Mutating a nanobody against the chaperone ClpB

The target is the ATP-dependent chaperone ClpB from Thermaceae.

Target sequence: MEHLDSPLYYLGRYEEPILLRNLEGSPALIYTDSQGAQHLQRLTPELADLQTFQAVQWREKEELLKALLLRGIEVYALDFAPGQRLRLHAVRAALAYVQSHKTQNACL

Starting nanobody, numbered sequentially rather than by an antibody scheme: QVQLVESGGALVQPGGSLRLSCAASGFTVRNYAIRWYRQAPGKEREWVAGIEGIGSKKSYEDSVKGRFTISRDDARNTVYLQMNSLKPEDTAVYYCAKFEFDEDLFLIIYWGQGTQVTVSS

Predicted structure:
Amino acid sequence: MEHLDSPLYYLGRYEEPILLRNLEGSPALIYTDSQGAQHLQRLTPELADLQTFQAVQWREKEELLKALLLRGIEVYALDFAPGQRLRLHAVRAALAYVQSHKTQNACL
Amino acid sequence: QVQLVESGGALVQPGGSLRLSCAASGFTVRNYAIRWYRQAPGKEREWVAGIEGIGSKKSYEDSVKGRFTISRDDARNTVYLQMNSLKPEDTAVYYCAKFEFDEDLFLIIYWGQGTQVTVSS
């Protein structure tokens, strides 16, 4: 879960990352840096008009993860590149991690 | 419906050349980006080259720049990969791919079945 301690990046619409159509889960595509998202965009002209968004603060990450759950998305793929193995994470586990860190910071 | 069929793979000596073909059906290649990937034994599939639809912009992975050329024949609905100065590390199954993106923000990837290129030292 340590990737959650740093900014997250995604292509799509605000709080709506693009999804990978696969056999199970339809994971949202999340990146640990903007260059990974931009690389996918350069390889995929159909994505040329999408913007890269970021979630930097714990609250922004929480809102993104909650928005995924409201859409029925239970998994995300970290640093997706076509043809490579998916690095899947559970949205609910990531949300619990973010909420625990947000609560600790608020008490301090 | 969407189908990609690769051909042209062969056994060649180092320094040799091959031209791969990606014959498409179920869509018009000039309207979509088409990409070549390769997968060596025991490795993950990696991007090699791409050609955009309208505008025909071409892009290449660094290790193949100057050696490989992607092109498209709209009349035959086919994309080509011309491979020159082949090296043993180019040995792989070569795949072409079509990416599709819909209004619901889904990315869909269609793969061909691949063609084997072997560069023997």

All structures and binding outcomes here are computed, and none has been tested by experiment.

Q: With the starting nanobody as the reference, what does the CDR3 mutation L105G do?

A: It is predicted to diminish binding sharply and is dropped. The binder's L105 rests against target R13, E16 and I18, while its backbone hydrogen-bonds to that of target L19. With glycine, no reliable complex emerges. In this background, losing the side chain and loosening the loop may be enough to unsettle the pairing.

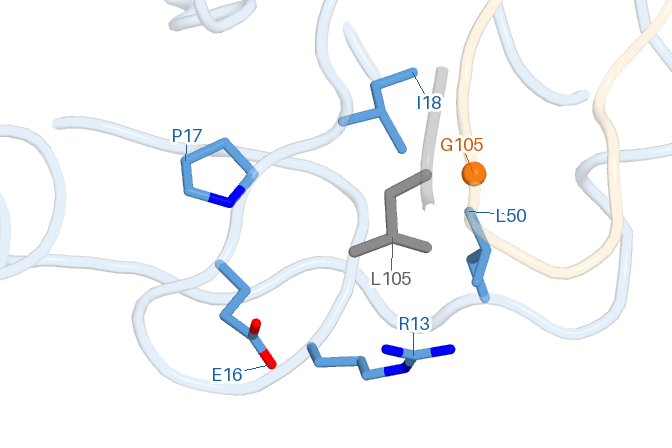
L105G laid onto the earlier pose, with the old side chain gray, the new residue orange, and target R13, E16 and I18 blue. Each close-up shows one of several predicted models, with close polar atoms joined by dashes; a bond that most other predictions lack is treated as absent in the text.

Q: How does the variant Y32R/E52D/L105I/L107D fare?

A: It underperforms badly in silico, so the reference stands. The binder's L107 lies against target L20 and pairs with the backbone of target L19 and R21. Aspartate would put a charge in this nonpolar setting, a plausible cost, but the variant cannot be placed with confidence and no mutation can be singled out.

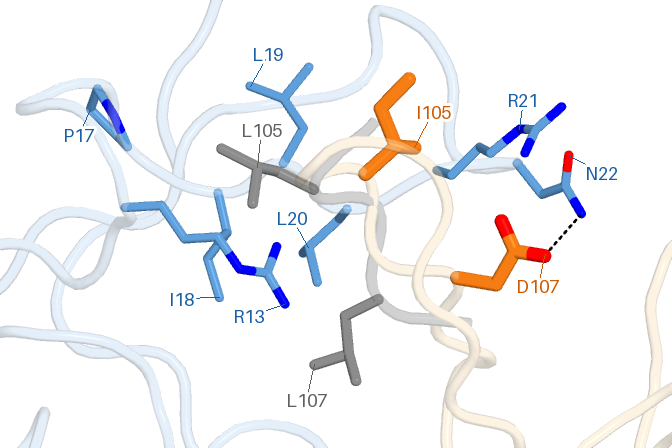
L107D and L105I near target I18, L19, L20 and R21.

Q: What about F99S/F101Y/F106L/L107F, all in CDR3?

A: This set is expected to diminish binding greatly and is discarded. All four original residues touch ClpB: F99 meets target T44 and P82, for example, and F101 meets target I18, E46, L47 and L50. Serine removes nonpolar surface while Y101 and F107 add bulk. Either could matter, but the binding mode is too uncertain to tell.

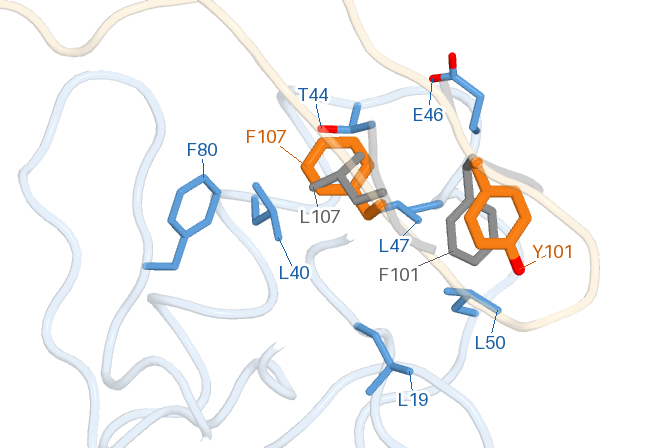
L107F and F101Y with target L19, T44, L47 and F80.

Q: What happens with A33L in CDR1?

A: The variant underperforms by a wide margin in silico, and alanine stays. The binder's A33 sets its methyl group against target P45, whereas the leucine version finds no dependable placement. The larger side chain may lack room while the binder's long R35 and E52 occupy the same area.

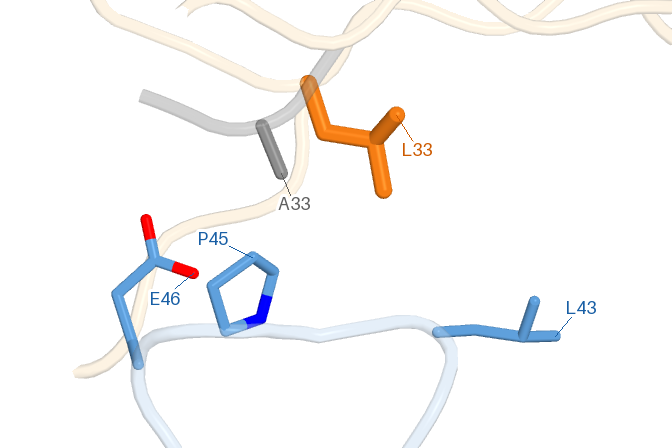
A33L beside target L43, P45 and E46.

Q: How does F106I in CDR3 compare?

A: It outperforms the reference in silico and replaces it. Both side chains lie against target L19 and R21, so the contacts do not explain the gain. Isoleucine branches close to the backbone and favors extended strands, which may suit a residue whose neighbors both pair with the target's backbone.

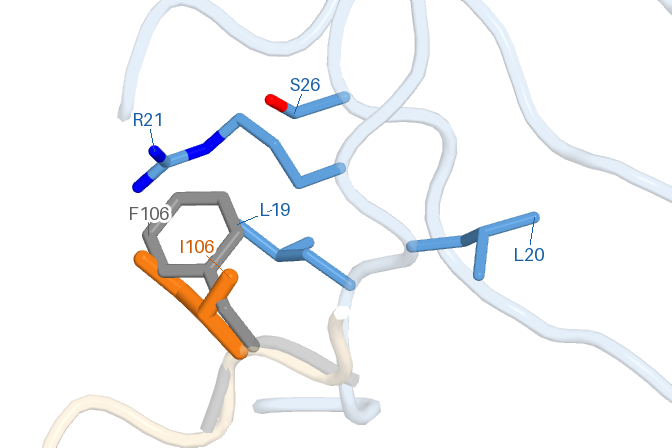
F106I alongside target L19, L20 and R21.

Q: What comes of I54G/G55S/F101L/L105G?

A: Predicted binding is essentially unchanged, and the reference is retained. Binder positions 54 and 55 in CDR2 make no lasting contact. L101 holds target I18, L47 and L50 but lets go of E46, while G105 keeps only its backbone bond to target L19. The glycine that was so costly alone is tolerated here, so its effect appears to depend on the surrounding sequence.

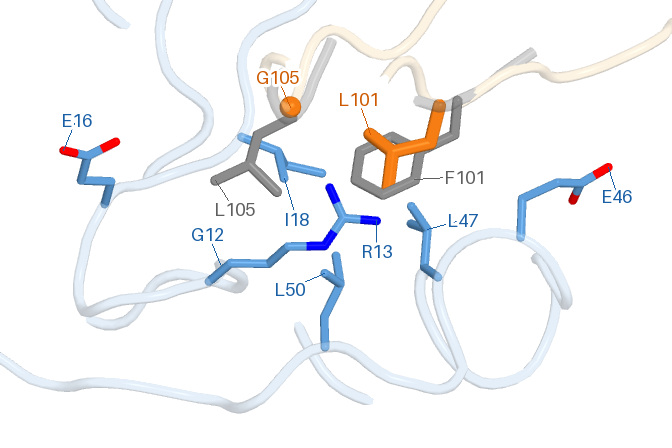
F101L and L105G among target R13, I18, L47 and L50.

Q: And A33S/L105G/I109F?

A: This variant is predicted to diminish binding severely and is set aside. In the reference, CDR3's I109 nestles against target L20, F80 and P82. A rigid ring might crowd that spot, and glycine might loosen the loop, but without a trustworthy complex the cause remains open.

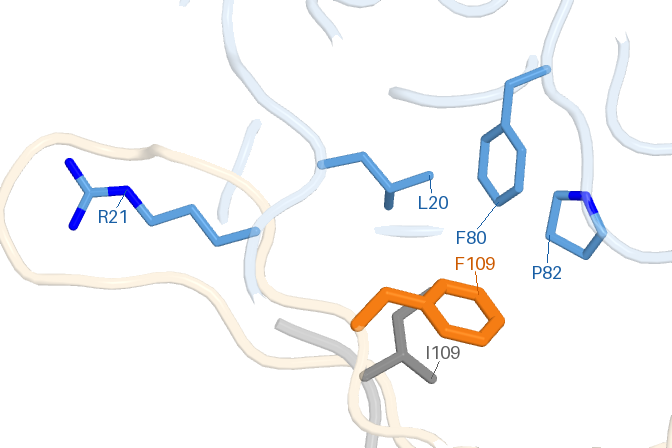
I109F near target L20, F80 and P82.

Q: What is the effect of E52R/L105N/I108Y/I109E?

A: It is predicted to boost binding, and all four mutations are carried forward. N105 keeps the backbone bond to target L19 and trades some of leucine's packing for hydrogen bonds to the backbone of target R13 and E16, which suit its polar amide. R52 still meets target P45, and Y108 target R21. E109 retains target L20 and F80 but loses P82. Elsewhere, F101 exchanges target E46 for R13, and F99 leaves target T44. The new hydrogen bonds may help, though their contribution is not isolated.

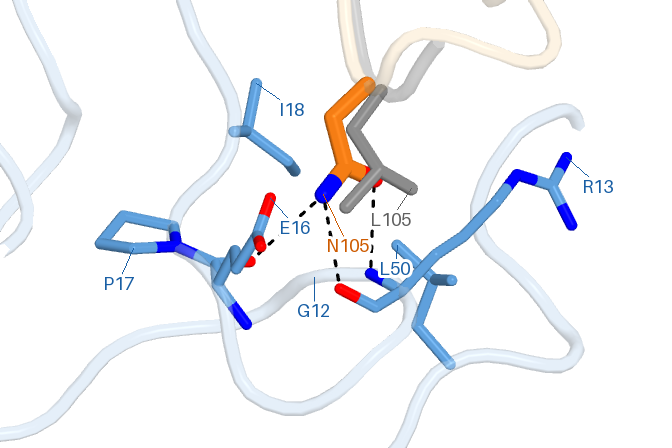
L105N with target G12, R13, E16 and I18.

Q: How does Y32S/S56G/F101L/E103D turn out?

A: It outperforms in silico and becomes the reference. L101 keeps target I18, L47 and L50 while releasing R13, suggesting that this hydrophobic patch needs no aromatic ring. Binder positions 32 and 56 stay off the interface, and D103 loses glutamate's glancing touch on target R13 and Y14. N105 gains target I18 but gives up its contacts with target R13 and E16. These shifts offer no clear reason for the gain.

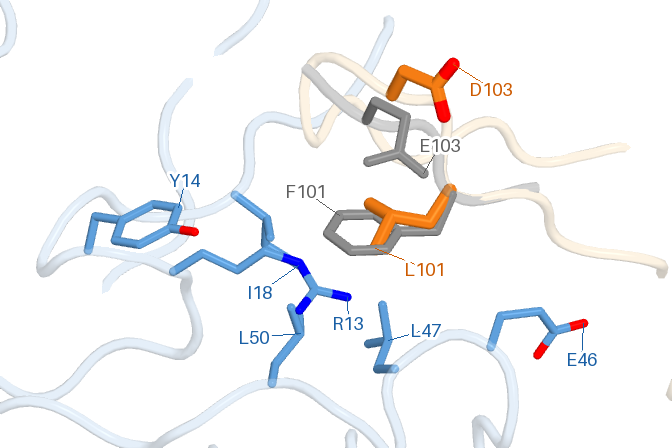
F101L and E103D near target R13, I18, L47 and L50.

Q: Where does R30S/A33S/I54G land?

A: It comes out about level in silico and is not adopted. Serine at binder position 33 touches target P45 just as alanine does, and positions 30 and 54 have no persistent partner before or after.

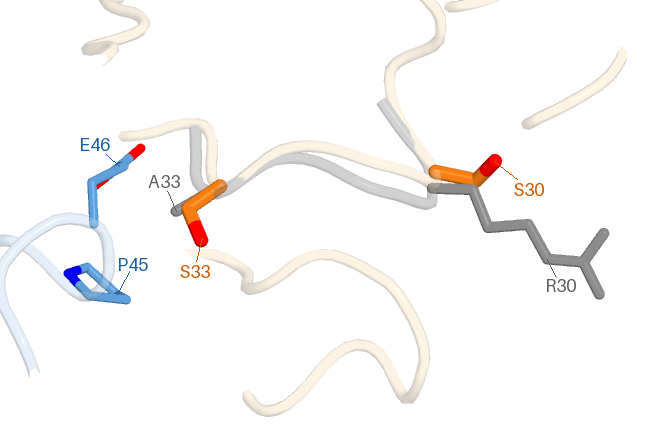
A33S and R30S with target P45 and E46.

Q: What does A33S do by itself?

A: Predicted binding stays much the same, as does the contact with target P45, and the reference is kept. Serine adds only a hydroxyl to alanine, apparently small enough to fit but with no evident benefit.

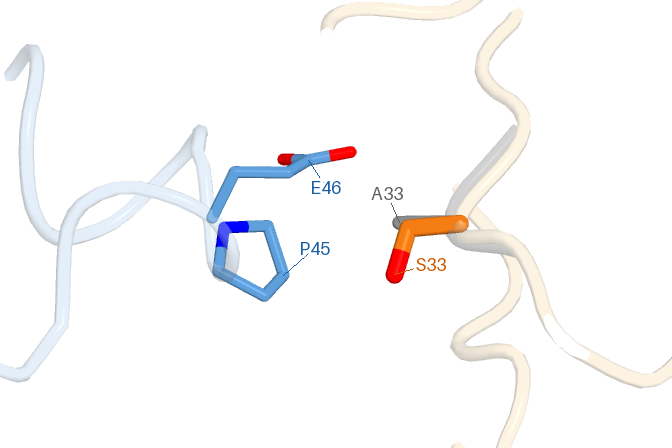
A33S next to target P45 and E46.

Q: What follows from S32N/A33S/I54G?

A: The combination is expected to boost binding and is the new reference. S33 stays on target P45, N32 and G54 make no sustained contact, and the binder's R35 loses its hydrogen bond to the backbone of target L43. None of this explains the result. The two preceding ties make S32N a candidate, perhaps through the shape of CDR1, but it is not tested alone.

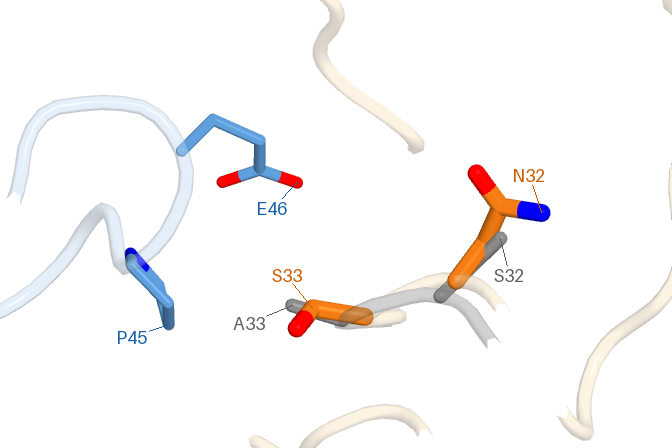
A33S and S32N shown with target P45 and E46.

Q: How does S33V/F99Q/N105Y/E109I perform?

A: It underperforms heavily in silico and is dropped. In the reference, F99 covers target T44 and P82, and N105 hydrogen-bonds to target R13. Glutamine makes the first site polar, tyrosine puts a large ring at the second, and valine adds bulk by target P45. Any of these might interfere, but the model yields no convincing complex to inspect.

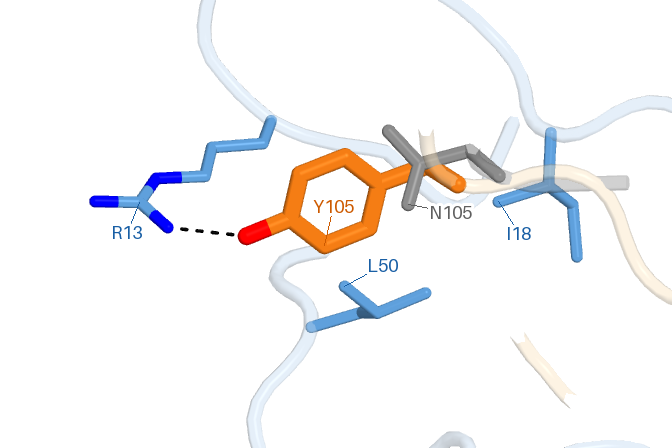
N105Y beside target R13, I18 and L50.

Q: What about S33I/R35N/R52S/L101I?

A: These mutations are predicted to diminish binding and are not kept. I33 spreads across target R42 through P45, perhaps using room freed by its shortened neighbors. However, the salt bridge that the reference's R35 makes with target E46 disappears, S52 falls short of target P45, and the binder's W47 leaves target L43. I101 swaps target L50 for E46. The wider contact at 33 seems not to repay these losses.

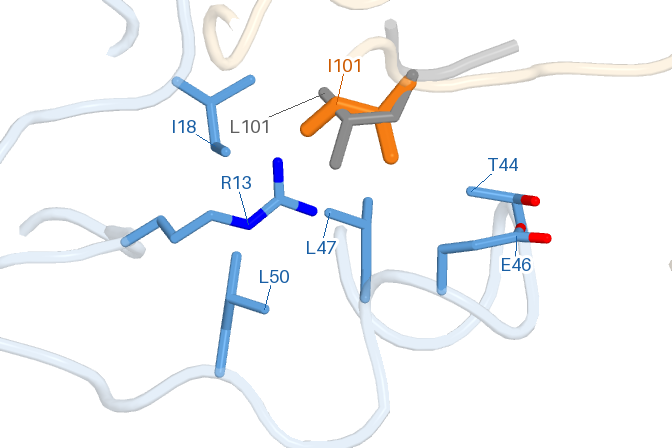
L101I among target I18, E46, L47 and L50.

Q: What does S33T/N105Y/L107I bring?

A: It is expected to diminish binding drastically, leaving the reference in place. No credible bound arrangement is found. Tyrosine replaces the asparagine that bonds to target R13, while the other mutations add branching near the backbone beside target P45 and L20. Both variants containing N105Y fare very poorly, which casts suspicion on it, though both also enlarge position 33.

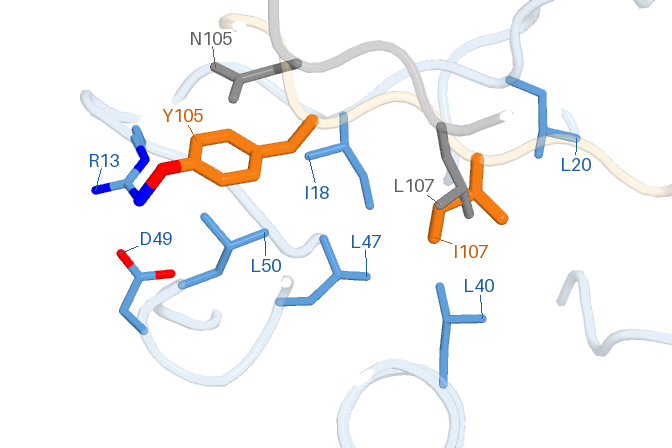
L107I and N105Y near target R13, I18, L20 and L47.

Q: How does S33T/R35N/R52G/F99L compare?

A: The variant underperforms in silico and is set aside. T33 adds contact with target L43, N35 hydrogen-bonds to that residue's backbone, and L99 preserves the contacts with target T44 and P82. Gone are the salt bridge to target E46, position 52's contact with target P45, and a backbone hydrogen bond from framework R45 to target Q84. Removing both arginines again accompanies a decline, without proving the cause.

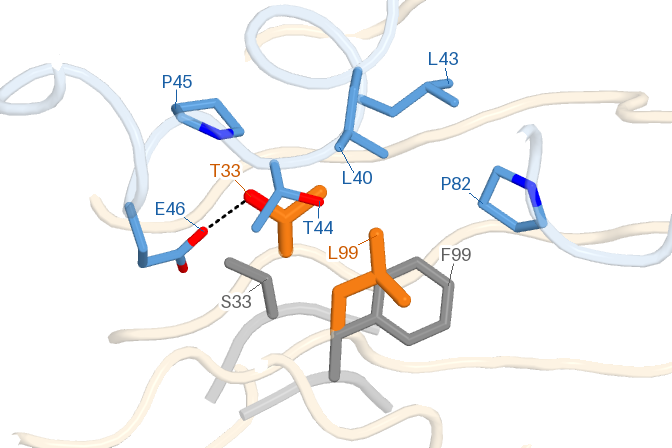
F99L and S33T with target L43, T44, P45 and P82.

Q: What happens with R35K alone?

A: It is predicted to diminish binding, so arginine stays. Lysine still forms the salt bridge with target E46, although the binder's R45 loses its bond to target Q84. Positive charge alone seems insufficient; arginine's broad, flat tip may offer better hydrogen-bonding geometry.

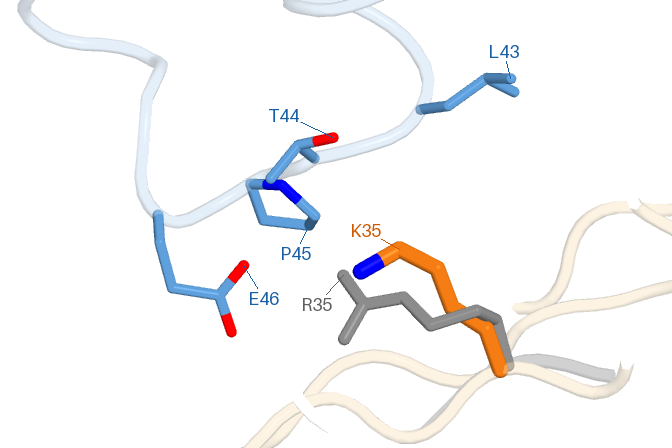
R35K beside target L43, P45 and E46.

Q: What is the effect of L107W?

A: Tryptophan underperforms leucine in silico and is not adopted. W107 retains the backbone bonds to target L19 and R21 and the contact with L20, and also reaches target I18, T44, L47 and F80. Around it, E109 shifts from target L20 to P82, F99 leaves target T44, and R45 loses its bond to target Q84, while N105 gains one to target E16. The big ring may win its contacts by displacing its neighbors.

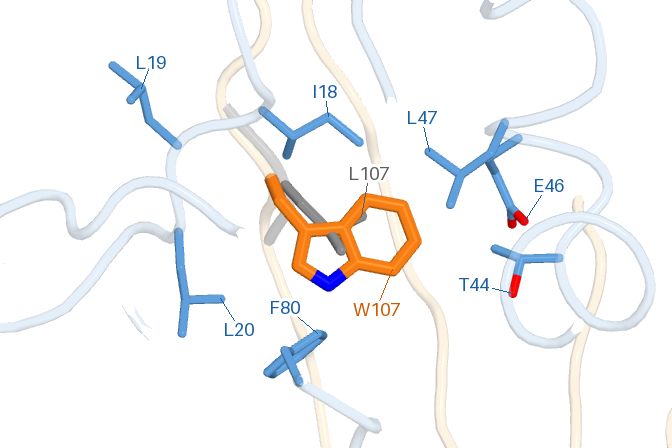
L107W among target I18, L20, T44, L47 and F80.

The best design overall is the reference established by S32N/A33S/I54G. Relative to the start it carries Y32N/A33S/E52R/I54G/S56G/F101L/E103D/L105N/F106I/I108Y/I109E. It far outperforms the starting nanobody in silico, and its interface is modeled with confidence.

Final sequence: QVQLVESGGALVQPGGSLRLSCAASGFTVRNNSIRWYRQAPGKEREWVAGIRGGGGKKSYEDSVKGRFTISRDDARNTVYLQMNSLKPEDTAVYYCAKFELDDDNILYEYWGQGTQVTVSS

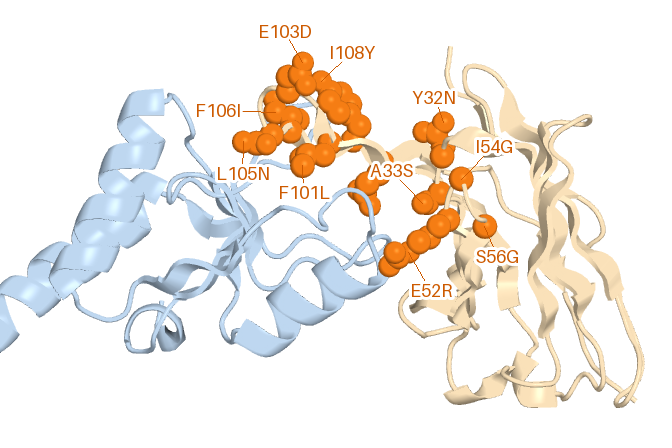
The final complex, with ClpB pale blue, the nanobody pale orange, and side chains that differ from the start as orange spheres.

Against this target, the predictions favor a CDR3 that pairs with the backbone of ClpB's L19 and R21 through binder positions 105 and 107, with moderately sized hydrophobic side chains nearby. Isoleucine is preferred to phenylalanine at 106, the only gain traced to a single mutation, and leucine is preferred to tryptophan at 107. Leucine suffices at 101 for target I18, L47 and L50. The favored design also has F99 on target T44 and P82, N105 bonded to target R13, Y108 on target R21, and E109 along target L20 and F80, though their separate contributions are unknown.

Around target P45 and E46, the predictions favor alanine or serine at binder position 33, arginine at 35, and possibly a long side chain at 52. Framework Y37, E44, R45 and W111 cover target P82 through Q84, and W47 covers target L43, but no alternatives are tested there. The models argue against leucine at 33 and lysine at 35, and suggest caution with glycine or tyrosine at 105, a charge at 107 and polar residues at 99. They give no reason to add bulk merely to touch more of ClpB.